# Antibody Fv designs against ribosomal protein mL53

The target is large ribosomal subunit protein mL53 from Monodopsidaceae, possibly a single domain of it.

Target sequence: MGVRPLLRVSKAQATHLFRFITHVEISLNPWSEFRLASTREFWRAISVPRLRKANPKCVINVETHNKKVAPMVAVKYLDGSSQTFEPEKLDVVEIMSDIHQHAHVINAKYEDEGKELEA

Starting Fv, with each chain numbered sequentially: VH: EVQLQESGPSLVKPSQTLSLTCSVTGVSVSDGQLNWIRKFPGNKFEYMGYIDLLGEIQYNPSLKSRISFTRDTSKNQFYLKLNSVTTEDTATYYCAINTLEIWGAGTTVTVSS VL: DVVMTQSPVSLPVSLGDQASISCRSSQSVKTGFFKDLLHWFLQKPGQSPKLLIYKASDRDSGVPDRFSGSGSGTDFTFKISRVEAEDLGVYFCFQSLSHPYTFGGGTKLEIK

Here is the predicted structure of the unmutated complex.
């Protein structure tokens, strides 16, 4: 398995693409032996005021627990599709790139069909 | 082993501020979600709120004007202040971590003149 | 606030009986990823609550398999297949989807 190509987007484009997300789920044991850096960084990145303002309807659910399981990140989009990530194995940049790539496809479909996002 | 222990006054007069301490061992208070919960006479629980791993606080809206949480990482303690108490605040107060997997022993507070 | 309604309020049993407790929420407690954020606790006299079942059906570590949870969305059931003396106390459901998080009113499991 080779190196994943990364989508580079501007801050403005990343903010727009975030509007295609309906749900985010984050699950972690904060005191586990698993690597948590990407999970914590992802959580911080999606919680910034700019993104919350851009998509106030997005439901973010963060579960902290004491179970001996690896952290998990899941994202659900406006079209009903979803992705699950293993943040122990990925950097936050890789996770965000995959999310932006997926949302970009949905954005392109909206533009092709003349659909508008709800503000 | 993670352990939590609540401490504070057992009796508080109406209109005063209730101050409670949750002492934590086995983990750092800065690394997890820390919660306050209280149990009224009659087996009724009320979730009071939390501070999360990012340091963001959520209070139960019914208490928002009277309640505050703080923590002290050097002492590894988590604190509750509840202002302007009434007899309706008489309860057993608990701290708990994460999604309430581990609870403290609880401390009973009576509000009475 | 999401109202959690437990029934029965009191459940007298004989040792060895099956026990069943219901919890109904006024709103769905299911995430957008089909996980029910509904949990079950036991509080024995003089003790703090202990988590038994999380996310509707998952047993917490060290919880005997005679305890089980089921249900989805708004309707949940907690069962004990064979009640033992150590199981006596008050059982609570708890939802952690919608803030403020809320508890059920409790079900007292006691000997007939």
């Amino acid at each position: 398995m080779g190196v994943r190509p990364l989508l580079r987007v501007s801050k403005a484009q990343a903010t727009h693409l975030f509007r295609f997300i309906t749900h985010v789920e984050i699950s972690l044991n904060p005191w586990s032996e698993f690597r948590l850096a990407s999970t914590r960084e992802f959580w911080r990145a999606i919680s910034v005021p700019r993104l919350r303002k851009a998509n106030p309807k997005c439901v973010i659910n963060v579960e902290t627990h004491n179970k001996k399981v690896a952290p998990m990140v899941a994202v659900k989009y406006l079209d009903g599709s979803s992705q699950t990530f293993e943040p122990e194995k990925l950097d936050v940049v890789e996770i965000m790139s995959d999310i932006h790539q997926h949302a970009h496809v949905i954005n392109a479909k909206y533009e092709d069909e003349g659909k508008e996002l709800e503000a | 082993e993670v352990q939590l222990q609540e401490s504070g006054p057992s009796l508080v007069k109406p209109s005063q501020t209730l101050s409670l301490t949750c002492s934590v061992t086995g983990v750092s208070v800065s690394d997890g979600q820390l919660n306050w919960i209280r149990k009224f006479p009659g087996n009724k629980f009320e979730y009071m709120g939390y501070i999360d791993l990012l340091g963001e606080i959520q209070y139960n809206p019914s208490l928002k004007s009277r309640i505050s949480f703080t923590r002290d990482t050097s002492k590894n303690q988590f604190y509750l202040k509840l202002n302007s108490v009434t007899t309706e605040d008489t309860a057993t107060y608990y701290c708990a971590i994460n999604t309430l997997e581990i609870w403290g022993a609880g401390t009973t507070v009576t509000v009475s003149s | 606030d999401v109202v959690m309604t437990q029934s029965p309020v009191s459940l007298p049993v004989s040792l060895g009986d099956q026990a069943s407790i219901s919890c109904r929420s006024s709103q769905s407690v299911k995430t957008g990823f089909f996980k029910d954020l509904l949990h079950w606790f036991l509080q024995k006299p003089g003790q703090s609550p202990k988590l038994l079942i999380y996310k509707a059906s998952d047993r917490d570590s060290g919880v005997p398999d005679r305890f089980s949870g089921s249900g989805s969305g708004t309707d949940f059931t907690f069962k004990i297949s064979r009640v033992e003396a150590e199981d006596l106390g008050v059982y609570f459901c708890f939802q952690s989807l919608s803030h403020p998080y809320t508890f059920g009113g409790g079900t007292k499991l006691e000997i007939k």

All structures and outcomes here were computed, and none was measured in an experiment.

## Variant 1: heavy L53W

Heavy Leu53, in CDR-H2, rested against Trp43 on a target helix. With tryptophan in its place, predicted affinity was higher, and this became the best design so far. The indole reached target Arg40 and Arg44 as well as Trp43, and the backbone of heavy Asp31 gained a hydrogen bond to Arg40. A broad aromatic ring probably suited this patch because it can lie against both tryptophan and arginine.

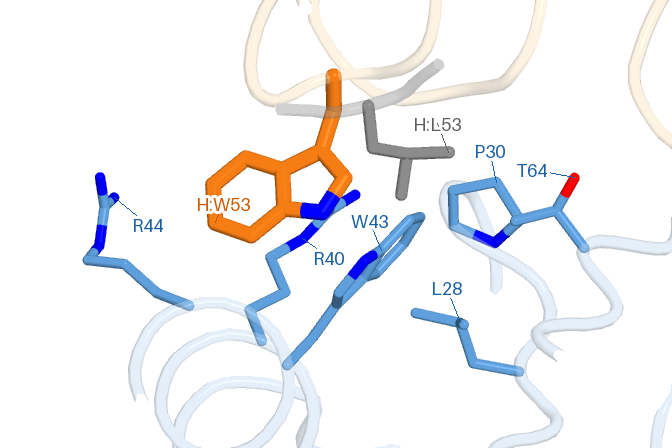
Heavy L53W near target Arg40, Trp43 and Arg44, with the old side chain gray, the new one orange and target residues blue. Dashes in these pictures mark polar contacts in a single prediction; a bond that most other predictions lack is treated as absent in the text.

## Variant 2: heavy W53L, light V29L

Heavy Trp53, spanning target Arg40, Trp43 and Arg44, reverted to leucine, while light Val29, which had no steady target contact, also became leucine. Predicted affinity fell. Heavy Leu53 touched only target Pro30 and Trp43, light Leu29 stayed off the target, and light Lys35 lost its salt bridge to target Glu25. Given variant 1, removing the indole probably explained at least part of the drop.

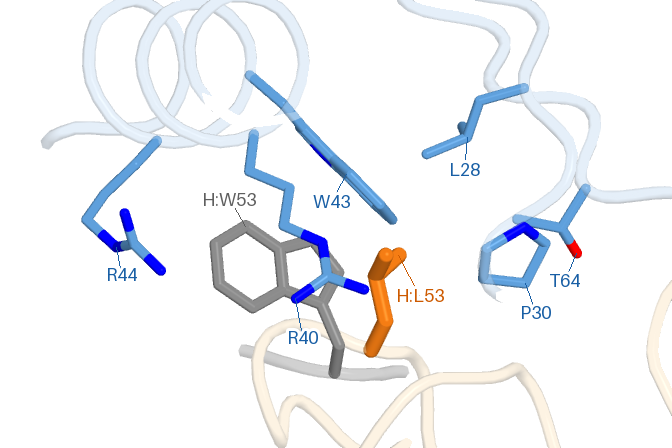
Heavy W53L beside target Pro30, Arg40, Trp43 and Arg44.

## Variant 3: light T31N/K35N

In CDR-L1, light Thr31 grazed target Glu25 and Asn61, and light Lys35 formed a salt bridge with Glu25. Making both asparagine lowered predicted affinity. Each new amide hydrogen-bonded to Glu25, but neutral partners may have been a poor exchange for a charge pair. Neither change was tested alone.

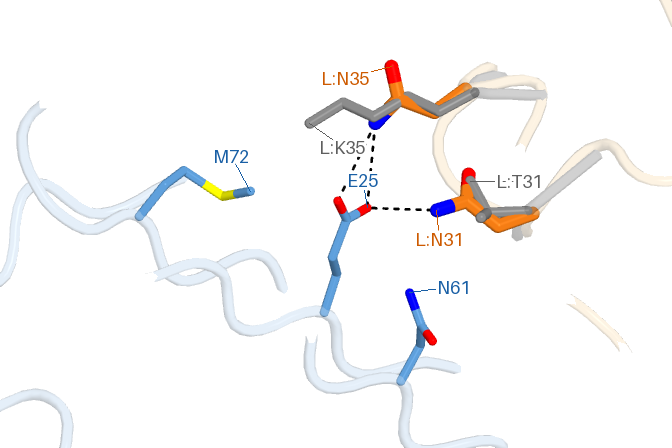
Light T31N/K35N with target Glu25, Asn61 and Met72.

## Variant 4: heavy E101D

Heavy Glu101, in CDR-H3, lay against target loop residues His65 and Asn66. Shortening it to aspartate left predicted affinity about the same, so the change was not kept. Asp101 hydrogen-bonded to the Asn66 backbone, perhaps offsetting the lost packing.

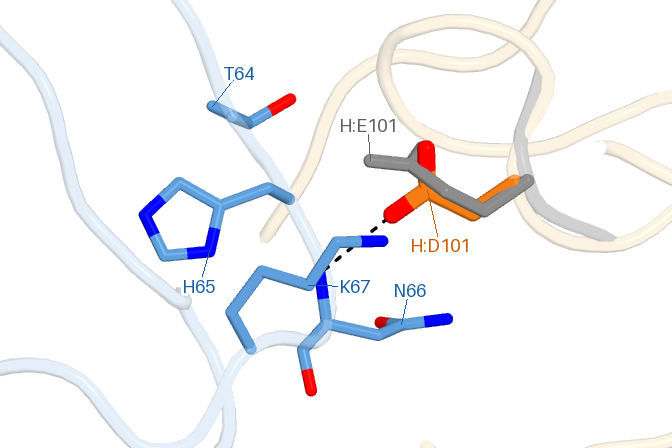
Heavy E101D next to target His65, Asn66 and Lys67.

## Variant 5: heavy V27L, light F34W

Heavy Val27 touched target Trp31, and light Phe34 only brushed target Lys76. Enlarging both gave lower predicted affinity. Leu27 still met Trp31, but the backbone of heavy Ser28 lost a hydrogen bond to it, and light Trp34 found no steady contact. The added bulk may have shifted either loop without gaining useful surface.

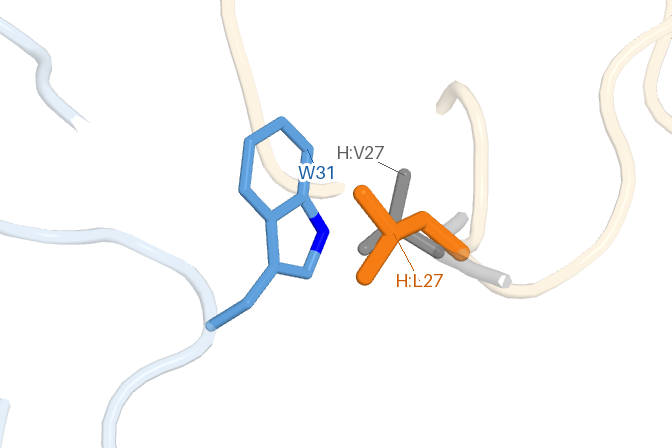
Heavy V27L against target Trp31.

## Variant 6: light F33G

Light Phe33 covered a strand surface formed by target His23, Val24, Glu25, Ala74, Val75 and Lys76. Predicted affinity was lower when glycine replaced it. Gly33 made no steady contact, and light Lys35 lost its salt bridge to Glu25. Neighbouring light Phe34 gained contacts with Glu25 and Ala74, but apparently could not make up for the missing ring.

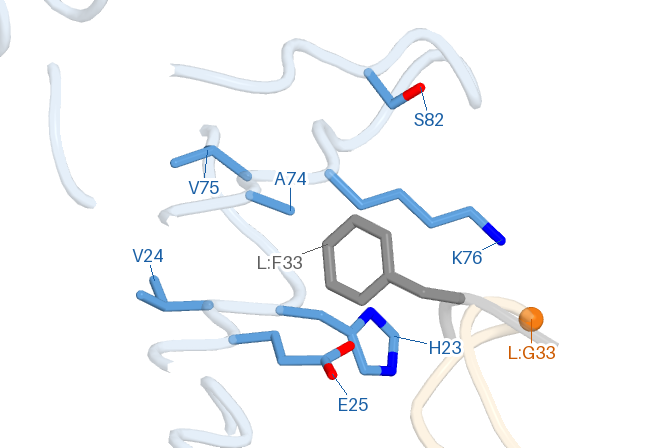
Light F33G over target His23, Glu25, Ala74, Val75 and Lys76.

## Variant 7: light F33Q/Y54W

Light Phe33, on the target strands, became glutamine, and light Tyr54, a framework residue against target Lys67, became tryptophan. The pair reduced predicted affinity. Trp54 added contacts with target Glu63 and His65, but Gln33 merely skimmed the strands, and the backbone of light Gly32 lost its hydrogen bond to target Lys76. As in variant 6, losing the phenyl ring was a plausible cause, though here it was not isolated.

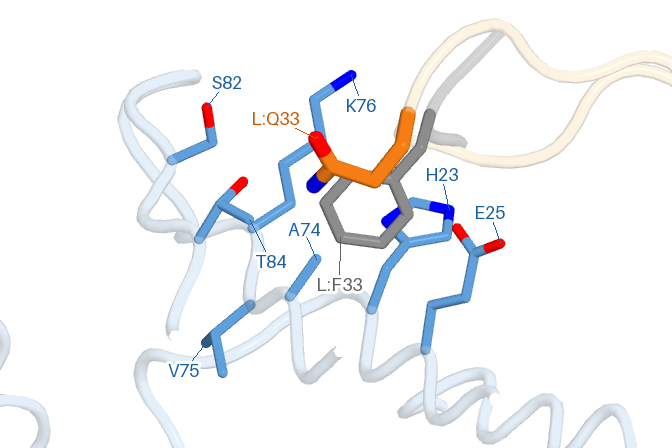
Light F33Q near target Glu25, Ala74, Val75, Lys76 and Ser82.

## Variant 8: heavy G32Q

Heavy Gly32, in CDR-H1, made only faint contact with target Pro30 and Trp31. Glutamine here made predicted affinity far lower. The model could no longer place the antibody reliably. Possibly there was no room for a long side chain, or the loop needed a backbone shape that glycine adopts most easily.

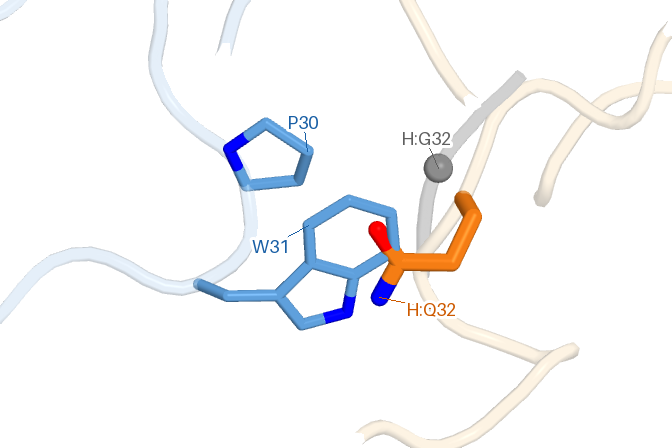
Heavy G32Q laid onto the earlier design's pose, beside target Pro30 and Trp31.

## Variant 9: light L37T/D60R

Light Leu37 had no steady target contact, while light Asp60, in CDR-L2, formed a salt bridge with target Lys67. With threonine and arginine in their places, predicted affinity dropped sharply. No dependable binding arrangement emerged. Arginine could have repelled Lys67, but Thr37 might also have disturbed the support for CDR-L1.

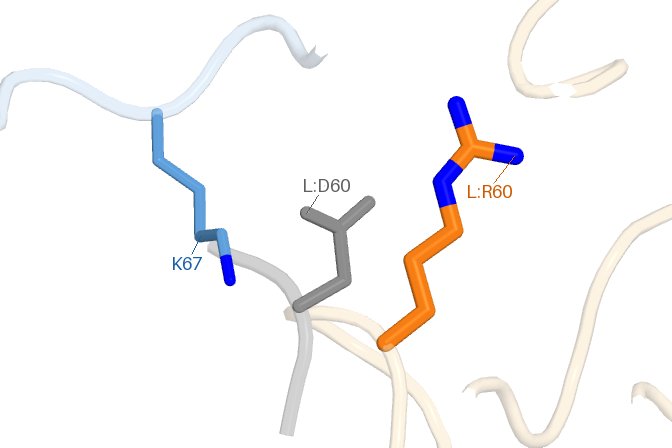
Light D60R with target Lys67.

## Variant 10: light F33W/Y54Q

Light Phe33, on the strands around target Ala74, grew to tryptophan, and light Tyr54, against target Lys67, became glutamine. Much lower predicted affinity followed. The complex was too uncertain to read contacts from. An oversized ring at 33, a missing ring at 54, or both could have been responsible.

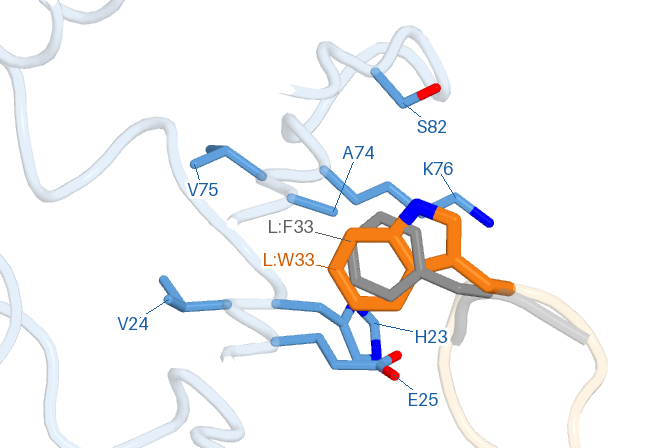
Light F33W over target His23, Glu25, Ala74 and Lys76.

## Variant 11: heavy Q58R, light G32A

Heavy Gln58 had no steady target contact, and light Gly32 hydrogen-bonded through its backbone to target Lys76. Changing them to arginine and alanine raised predicted affinity, and both were carried forward in the new best design so far. Ala32 kept the hydrogen bond and added contact with target His23, while Arg58 stayed off the target. The methyl group offered the more visible explanation, although an indirect contribution from Arg58 remained possible.

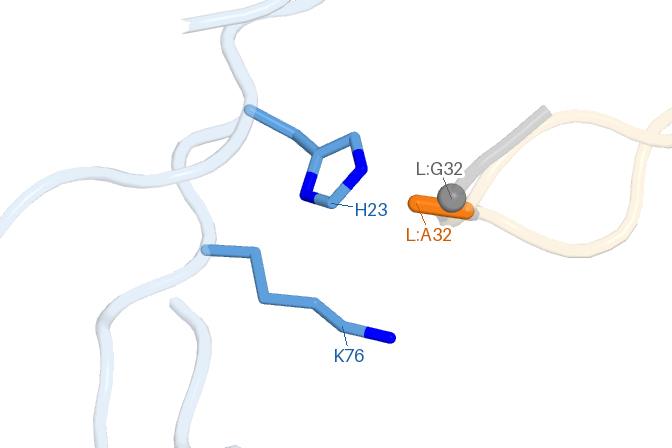
Light G32A beside target His23 and Lys76.

## Variant 12: heavy E101D

Heavy Glu101, still against target His65 and Asn66, was shortened to aspartate on this updated design. Predicted affinity was again essentially unchanged, and glutamate stayed. Asp101 touched Asn66 and hydrogen-bonded to both its backbone and side chain. Either acid seemed to serve this polar loop.

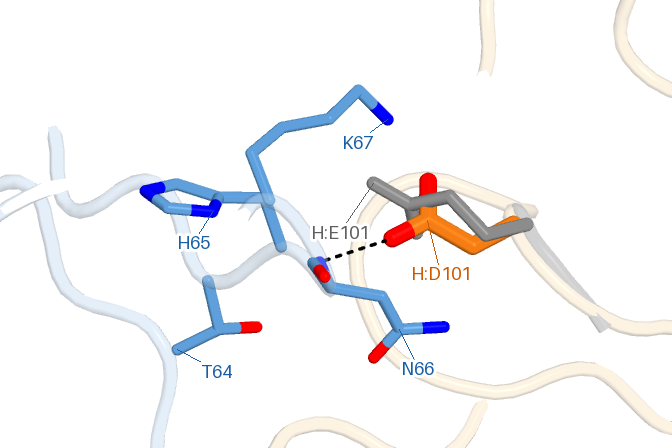
Heavy E101D alongside target His65, Asn66 and Lys67.

## Variant 13: heavy G32M, light F33W

Heavy Gly32, at the edge of target Pro30 and Trp31, became methionine, and light Phe33, on the target strands, became tryptophan. Predicted affinity was far lower. The antibody's placement was unresolved. Variant 8 suggested that replacing the glycine could have been enough, so the effect of light Trp33 itself remained unknown.

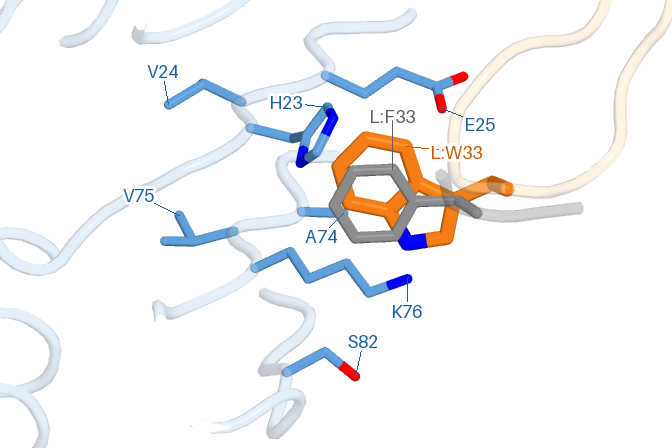
Light F33W near target His23, Glu25, Val75 and Lys76.

## Variant 14: heavy G32R/N98I

Heavy Gly32, beside target Pro30 and Trp31, became arginine. Isoleucine replaced heavy Asn98, which touched both those residues and hydrogen-bonded to target Thr64, Asn66 and the His65 backbone. Together they lowered predicted affinity greatly. The antibody moved to a different site, where Arg32 paired with target Glu113 but sat near the like-charged Lys109, and Ile98 grazed Asp112 and Glu113. Bulk at 32 and the loss of the amide's hydrogen bonds could each have undermined the original pose.

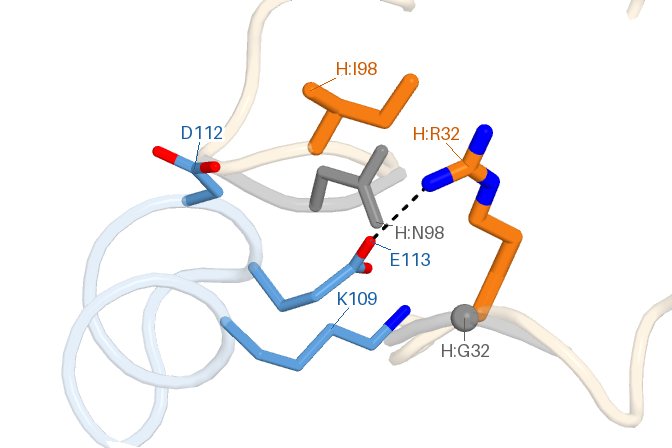
Heavy G32R/N98I with the old binder laid onto the new pose, near target Lys109, Asp112 and Glu113.

## Variant 15: light A32E/R59F

Light Ala32, which touched target His23 and hydrogen-bonded through its backbone to Lys76, became glutamate. Light Arg59, with no steady target contact, became phenylalanine. Predicted affinity rose, making this the best design so far, with both changes kept.

Glu32 lay against His23 and Lys76 and formed a salt bridge with the lysine. The backbones of light Glu32 and Phe33 hydrogen-bonded to target Glu25, and Phe33 traded His23 for target Ser82. Heavy Gln33 gained contact with target Thr64, while heavy Asn98 lost its hydrogen bond there. The new charge pair plausibly helped seat CDR-L1, but Phe59, though still off the target, could have contributed.

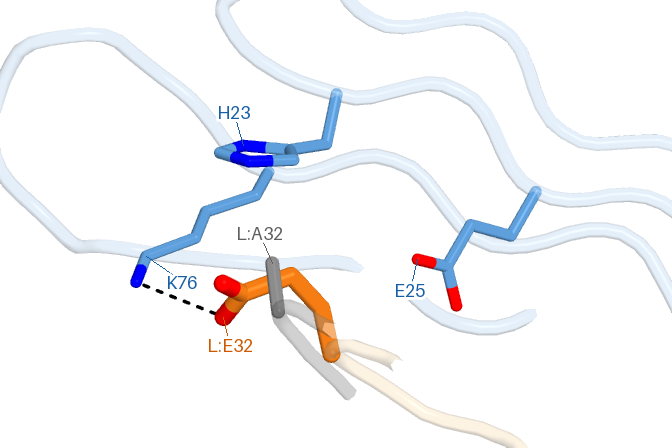
Light A32E with target His23, Glu25 and Lys76.

## Variant 16: heavy I97F, light E32A

Heavy Ile97, in CDR-H3 against target Trp31, became phenylalanine, and light Glu32, the partner of target Lys76, returned to alanine. The result was far lower predicted affinity. No trustworthy pose was found. Because light Ala32 had been accommodated in variant 11, crowding by Phe97 was the stronger suspect, perhaps compounded by the lost salt bridge.

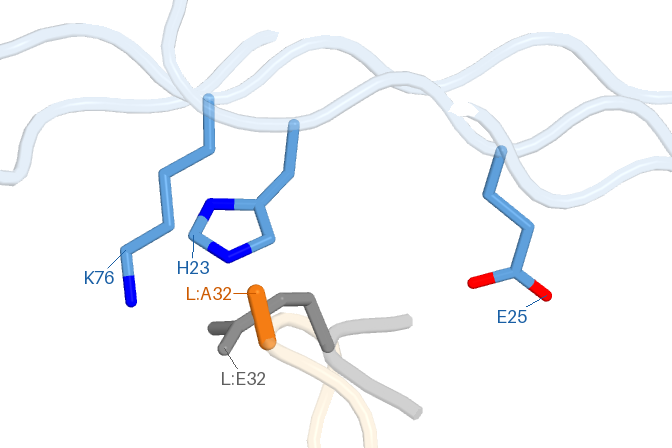
Light E32A beside target His23, Glu25 and Lys76.

## Variant 17: light L97E

Light Leu97, in CDR-L3, lightly touched target Asn61. Predicted affinity was lower with glutamate, so leucine stayed. Glu97 made the same marginal contact, leaving the drop unexplained by the contacts.

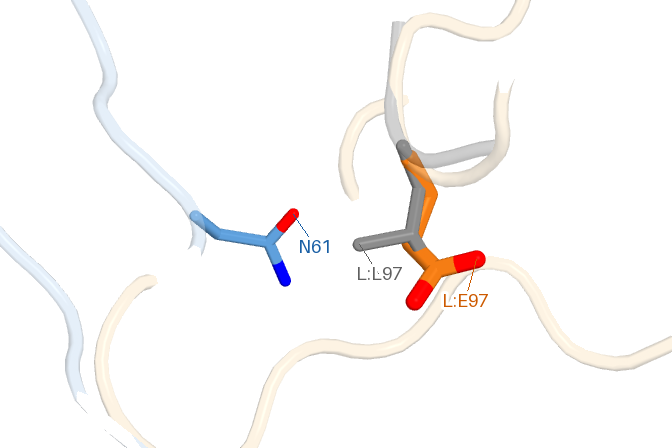
Light L97E near target Asn61.

## The final design

Variant 15 was the best overall, carrying heavy L53W/Q58R and light G32E/R59F relative to the start. Its predicted affinity was far higher than the starting design's, and its interface was modelled with confidence.

Final sequence: VH: EVQLQESGPSLVKPSQTLSLTCSVTGVSVSDGQLNWIRKFPGNKFEYMGYIDWLGEIRYNPSLKSRISFTRDTSKNQFYLKLNSVTTEDTATYYCAINTLEIWGAGTTVTVSS VL: DVVMTQSPVSLPVSLGDQASISCRSSQSVKTEFFKDLLHWFLQKPGQSPKLLIYKASDFDSGVPDRFSGSGSGTDFTFKISRVEAEDLGVYFCFQSLSHPYTFGGGTKLEIK

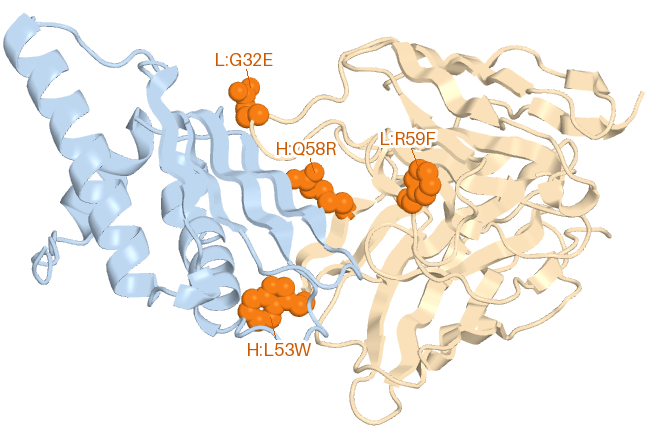
The whole final complex, with the target pale blue, the binder pale orange and side chains that differ from the start as orange spheres.

## What the target wants from a binder

The predictions favored an aromatic ring on each of two target surfaces: tryptophan at heavy 53 against helical Arg40, Trp43 and Arg44, and phenylalanine at light 33 across the strands around Glu25, Ala74 and Lys76. Both were supported by single changes.

They also favored acids facing the target's lysines, with light Glu32 at Lys76 and light Asp60 at Lys67, though that evidence came from paired changes. Light Tyr54 and Lys55 engaged target Glu63 in the final model. Along target Thr64 to Asn66, the favored design kept hydrogen bonds from heavy Asn98 and Thr99, and either acid served at heavy 101. Around target Trp31 it kept heavy Val27, Ile97 and, most clearly, Gly32.

The predictions argued against long side chains at heavy 32, removing the ring at light 33 and glutamate at light 97. Less certainly, they disfavored extra bulk at heavy 27, heavy 97, light 33 or light 34, neutralizing light Lys35, replacing heavy Asn98 with a nonpolar residue, and placing a positive charge opposite target Lys67.